# A nanobody against a PKD domain-containing protein from Chitinophagaceae

Target: MLAAIATISSCSKAIDCVLEGATTSISATKDASNVKQYTFKPGYLGSHSVSTVDWDFGDGQKTTTTGVASVVHTYATAGTKQVKATIKIKNKNKTCSAMPQKAVEVQ

Starting nanobody, numbered sequentially along the chain: QVQLVESGGGLVQAGGSLRLSCAASGISFPIDQMAWYRQDPGKQRALVARILLAGLIDYDDSVKGRFTISRDNAKNTVHLQMNSLKPEDTAVYYCNAIVVDENKKYWGQGTQVTVSS

All structures and binding outcomes here are computer predictions, not laboratory measurements.

## Step 1

Is the R50Y/I98H/V99A nanobody a stronger or weaker binder than the starting design?

Prediction: Much weaker.

In CDR2, binder R50 forms salt bridges with target D16 and E20, which neutral tyrosine cannot replace. In CDR3, I98 rests against target L45, while V99 only grazes it. The variant has no reliable pose; the lost charge is one plausible cause.

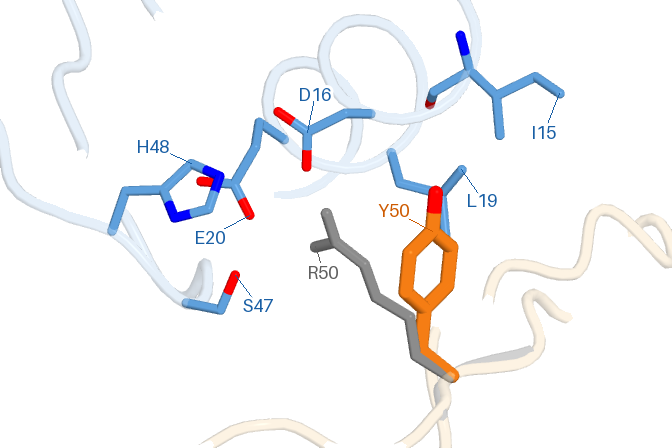
R50Y overlaid on the earlier pose near target D16, L19 and E20, with the old side chain gray, the new orange and the target blue. In every panel, a dashed line is a polar contact in that particular model; some don't hold up in repeat predictions, and the text doesn't count them.

## Step 2

With D58S/V100A, how would the binder fare against the starting design?

Prediction: Likely far worse.

Binder D58 touches target L19 and sits near the like-charged D16, while V100 covers target T23. No dependable pose emerges. Shrinking both side chains may cost more packing than relieving the repulsion repays.

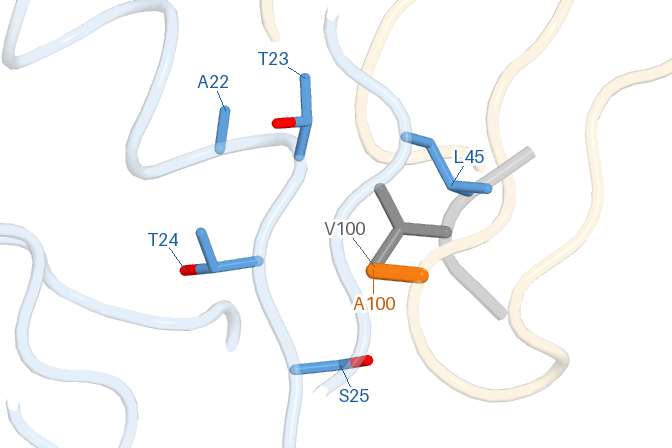
V100A near target T23, S25 and L45.

## Step 3

Does N103W enhance binding?

Prediction: No, it reduces binding.

Binder N103, in CDR3, skims target S25, G43, Y44 and L45. Tryptophan may be too bulky here, though its placement is uncertain.

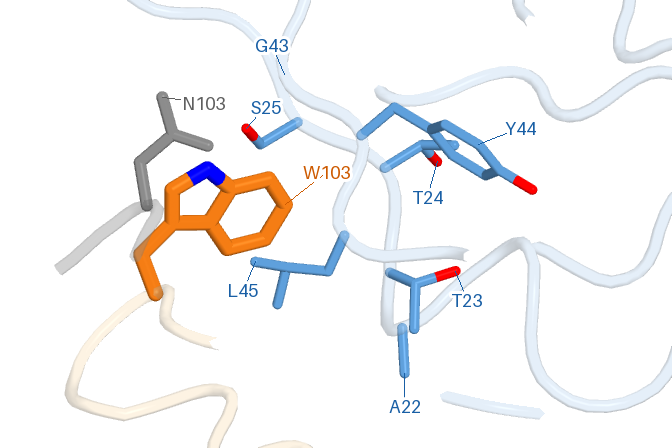
N103W near target S25, G43, Y44 and L45.

## Step 4

Is the L52I/A54S variant stronger or weaker than the starting design?

Prediction: Stronger, and it becomes the best design so far.

In CDR2, binder I52 keeps leucine's contact with target L19 and adds A22, a nonpolar patch suited to an aliphatic side chain. Position 54 makes no lasting contact before or after. Elsewhere, binder I98 gains target T23 and K105 gains L45, while R50 stops packing against E20. Neither swap can be credited alone.

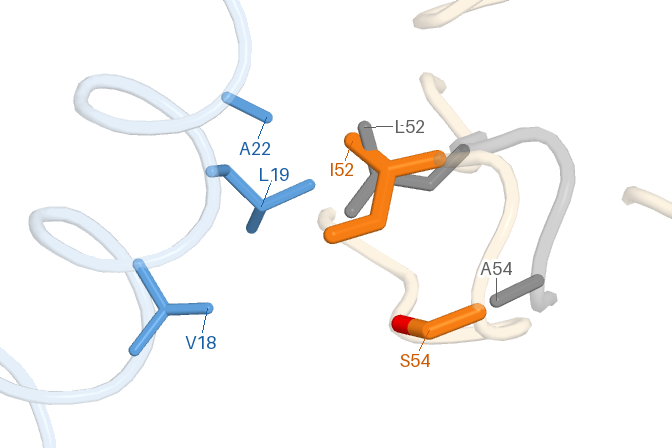
L52I/A54S with target V18, L19 and A22.

## Step 5

With D58F/I98L/K105R, how would the binder compare with the best design so far?

Prediction: Likely far worse.

Binder D58 lies against target L19, I98 against T23 and L45, and K105 against L45. The CDR3 swaps keep their chemistry but change shape, and phenylalanine adds bulk. With no trustworthy pose, the cause stays open.

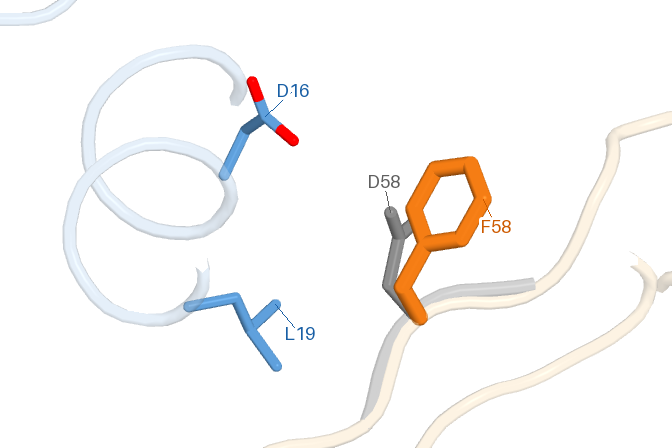
D58F overlaid on the earlier pose near target D16 and L19.

## Step 6

Does R50N/I52W/K104E improve binding?

Prediction: No, it reduces binding sharply.

The model cannot place this variant reliably. Asparagine gives up binder R50's salt bridges to target D16 and E20, and tryptophan may crowd target L19 and A22. Binder K104 only brushes target L45, so its charge reversal is harder to interpret.

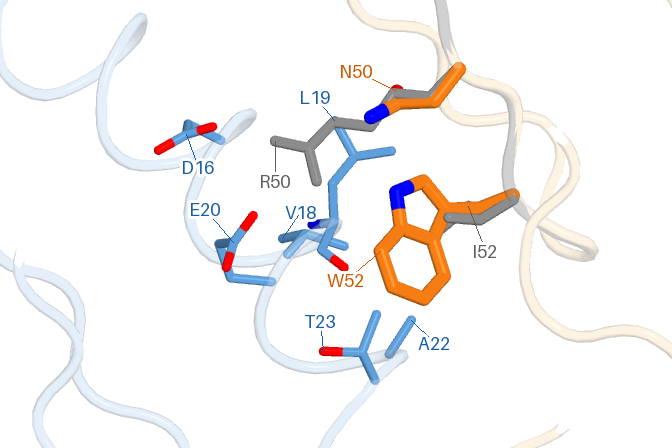
I52W/R50N overlaid on the earlier pose near target D16, L19, E20 and A22.

## Step 7

Is the I52L/N103Y variant stronger or weaker than the best design so far?

Prediction: Neither; it binds about equally and is not kept.

Binder L52 touches target L19 and A22 just as isoleucine does. Y103 lies against target G43, Y44 and L45 and hydrogen-bonds to the Y44 backbone, while binder L56 loses target L19. The gains and loss may offset each other.

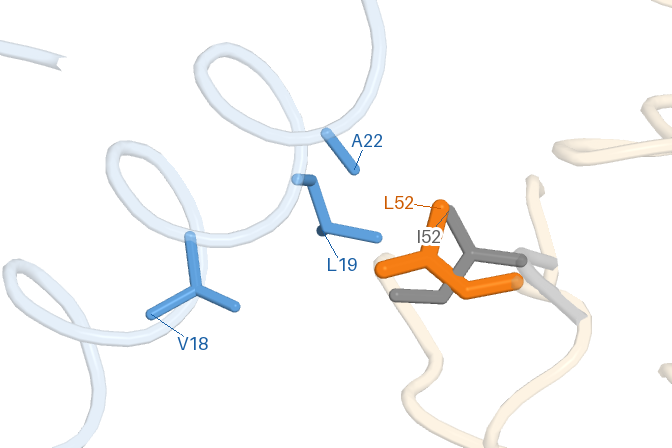
I52L with target V18, L19 and A22.

## Step 8

How would the binder fare with N103F alone?

Prediction: Likely on par with the best design so far, which stays.

Binder N103 grazes target L45, whereas F103 settles against target S27. A small polar residue probably offers the ring little hydrophobic surface.

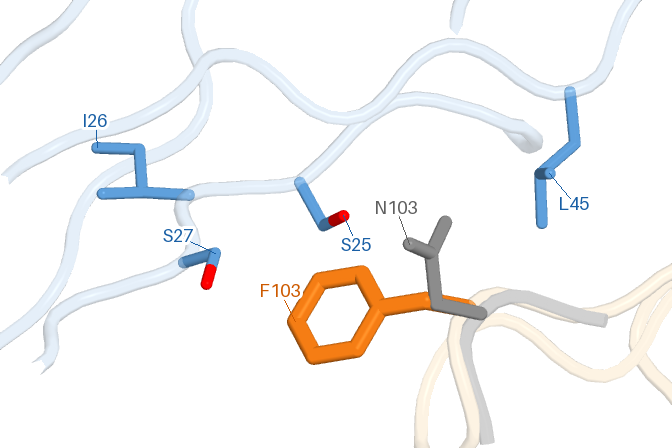
N103F near target S25, S27 and L45.

## Step 9

Does D32N/L56I/N103F enhance binding?

Prediction: Yes, and all three swaps carry forward.

Binder F103 now lies against target G43, Y44 and L45. In CDR2, I56 keeps target V18 and L19 but loses I15; in CDR1, position 32 still just brushes A22. Binder I52 gains target V18, K105 hydrogen-bonds to the L45 backbone, and I98 loses T23. Since N103F alone makes no clear difference, the gain seems to need at least one of its companions.

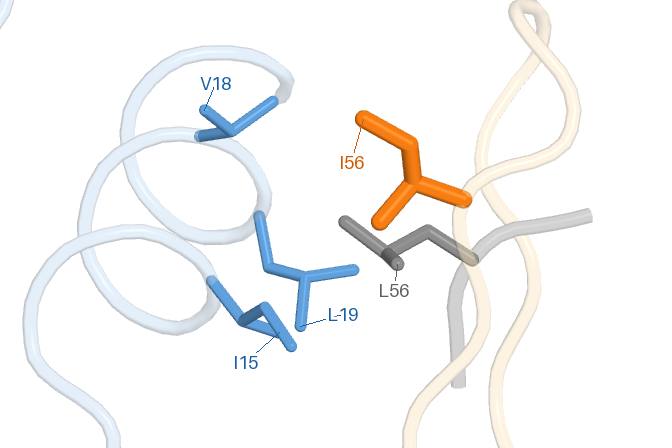
L56I with target I15, V18 and L19.

## Step 10

Is the I52Y/F103G variant stronger or weaker than the best design so far?

Prediction: Much weaker.

The binder adopts a different pose. Its Y52 trades target V18 and A22 for I15, D16 and E20, keeps L19, and hydrogen-bonds to E20 and H48. Glycine at 103 retains only a faint touch on target L45. The new hydrogen bonds apparently fail to repay the lost packing.

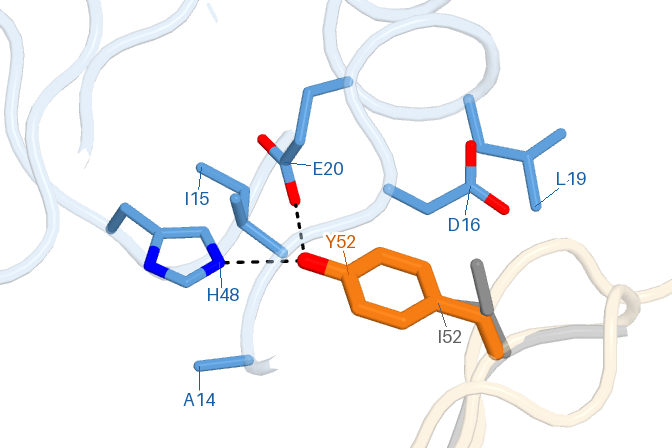
I52Y near target D16, L19, E20 and H48, with the old binder overlaid on the new pose.

## Step 11

With V100I, how would the binder compare with the best design so far?

Prediction: Likely worse.

Binder V100 sits against target T23 and S25, and isoleucine adds T24 and L45. These extra contacts do not explain the decline, though the longer side chain may strain a snug fit.

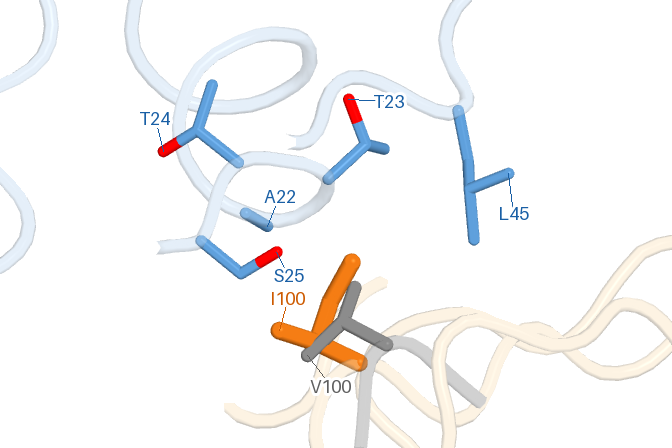
V100I with target T23, T24, S25 and L45.

## Step 12

Does I98R/V100W improve binding?

Prediction: No, it weakens binding greatly.

Binder I98 contacts target L45, and V100 contacts T23 and S25. The variant has no settled pose. A charge beside the nonpolar leucine and a large ring in valine's place could each be responsible.

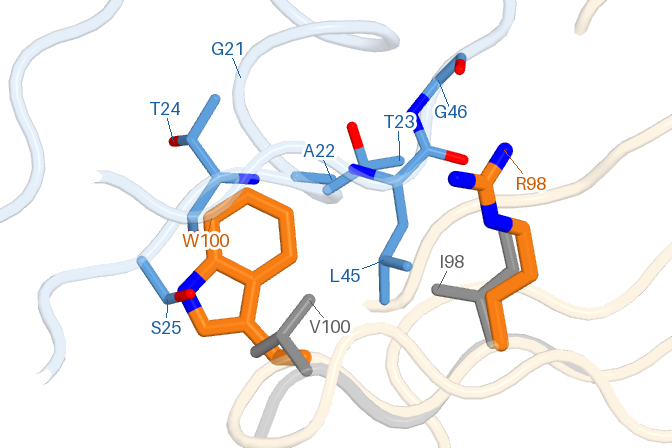
V100W/I98R overlaid on the earlier pose near target T23, S25 and L45.

## Step 13

Is the Q33R variant stronger or weaker than the best design so far?

Prediction: Stronger, so the swap is kept.

In CDR1, binder Q33 grazes target L19 and T23, yet arginine makes no persistent contact. Instead, binder R50 gains a salt bridge with target D16, D58 gains I15, and I98 regains T23. Binder I52 and I56 lose target V18, and K105 loses its backbone hydrogen bond. The benefit looks indirect, perhaps from adjusted seating or added positive charge facing an acidic helix.

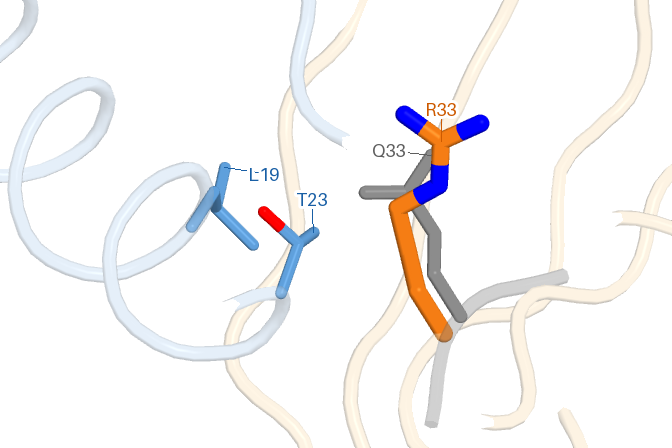
Q33R near target L19 and T23.

## Step 14

How would the binder fare with V100Y?

Prediction: Likely far worse than the best design so far.

No credible pose replaces binder V100's fit against target T23 and S25. Together with V100I, this suggests little room beyond valine.

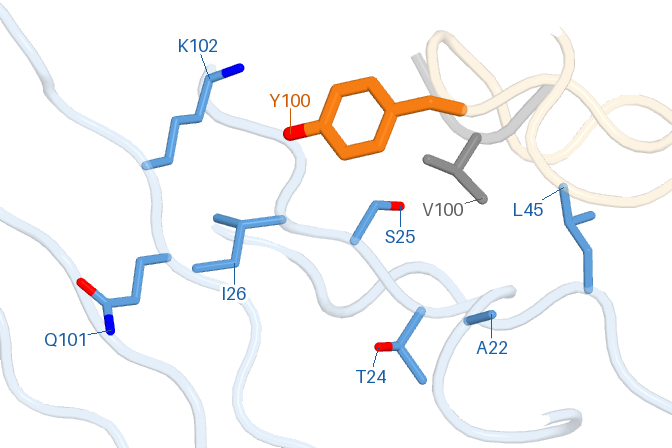
V100Y overlaid on the earlier pose near target T24, S25 and L45.

## Step 15

Does I56V/D58E/V100R enhance binding?

Prediction: No, it reduces binding heavily.

Valine shortens binder I56 beside target L19, glutamate lengthens D58 beside I15 and L19, and arginine puts a long, charged chain at T23 and S25. The pose is unresolved. Enlarging position 100 is a suspect, but is not isolated here.

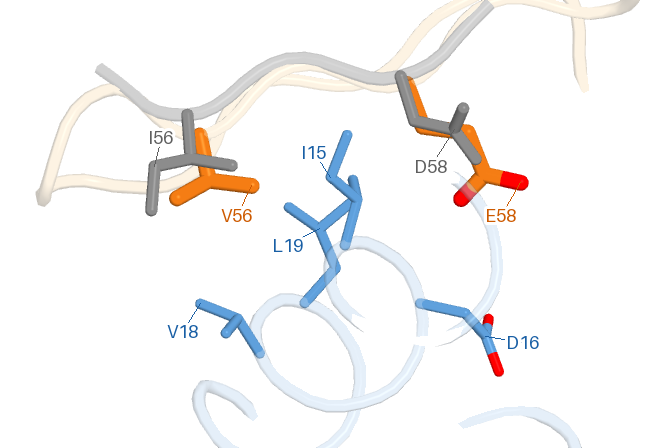
D58E/I56V overlaid on the earlier pose near target I15, D16, V18 and L19.

## Step 16

Is the I98W variant stronger or weaker than the best design so far?

Prediction: Much weaker.

Binder I98 spans target T23 and L45. Tryptophan is also hydrophobic, yet yields no reliable pose, suggesting that size and shape matter here.

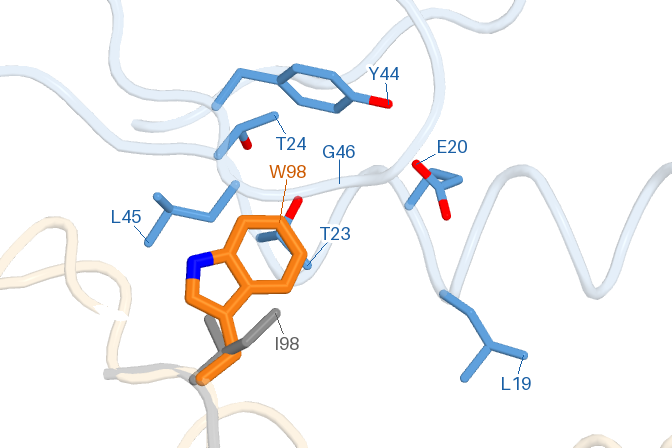
I98W overlaid on the earlier pose near target T23 and L45.

## Step 17

With N32M/D58M, how would the binder compare with the best design so far?

Prediction: Likely far worse.

Binder N32 scarcely reaches target A22, while D58 lies against I15 and L19. Methionine might seem suited to these nonpolar neighbours, but no dependable pose appears, and the contacts do not explain why.

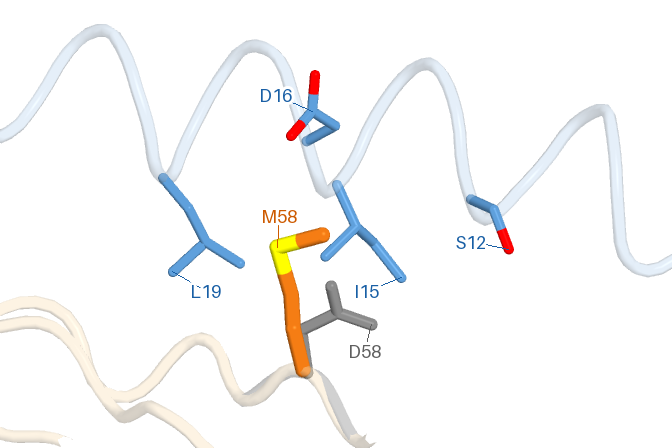
D58M overlaid on the earlier pose near target I15, D16 and L19.

## The overall best design

The design from step 13 carries D32N/Q33R/L52I/A54S/L56I/N103F. It is predicted to bind far better than the starting nanobody, with a confidently modelled interface.

Final sequence: QVQLVESGGGLVQAGGSLRLSCAASGISFPINRMAWYRQDPGKQRALVARIILSGIIDYDDSVKGRFTISRDNAKNTVHLQMNSLKPEDTAVYYCNAIVVDEFKKYWGQGTQVTVSS

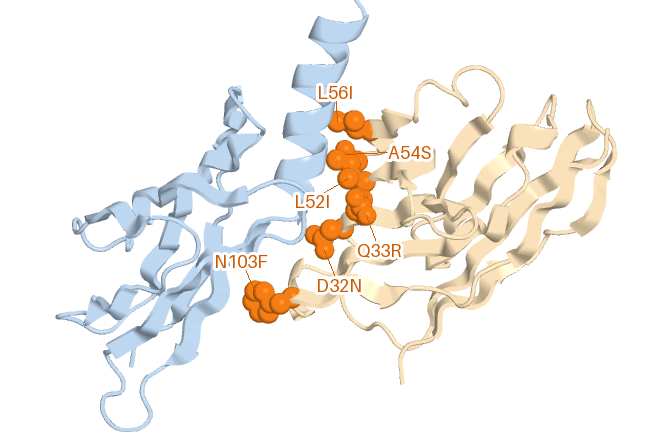
The final complex, with the target pale blue, the binder pale orange and side chains that differ from the start as orange spheres.

## What this target wants from a binder

On the target's helix, the predictions favor a positive charge, binder R50, paired with D16 and E20. Around target L19 they favor aliphatic side chains, isoleucine or leucine, at binder positions 52 and 56. Binder D58 is worth keeping against target I15 and L19 despite the nearby acid: every replacement fares far worse, though always alongside other swaps.

Around target T23, S25 and L45, the predictions favor compact, branched side chains, binder I98 and V100, with K105 resting on L45. Binder R33 helps without steady contact. Position 103 tolerates phenylalanine or tyrosine, but neither is a clear gain in itself.

The predictions argue against anything larger than valine at binder position 100 and against tryptophan at 98 or 103. Less certainly, since these swaps come in groups, they discourage aromatic rings at 52 and removing the charge at 50. A close fit appears to matter more than extra contacts.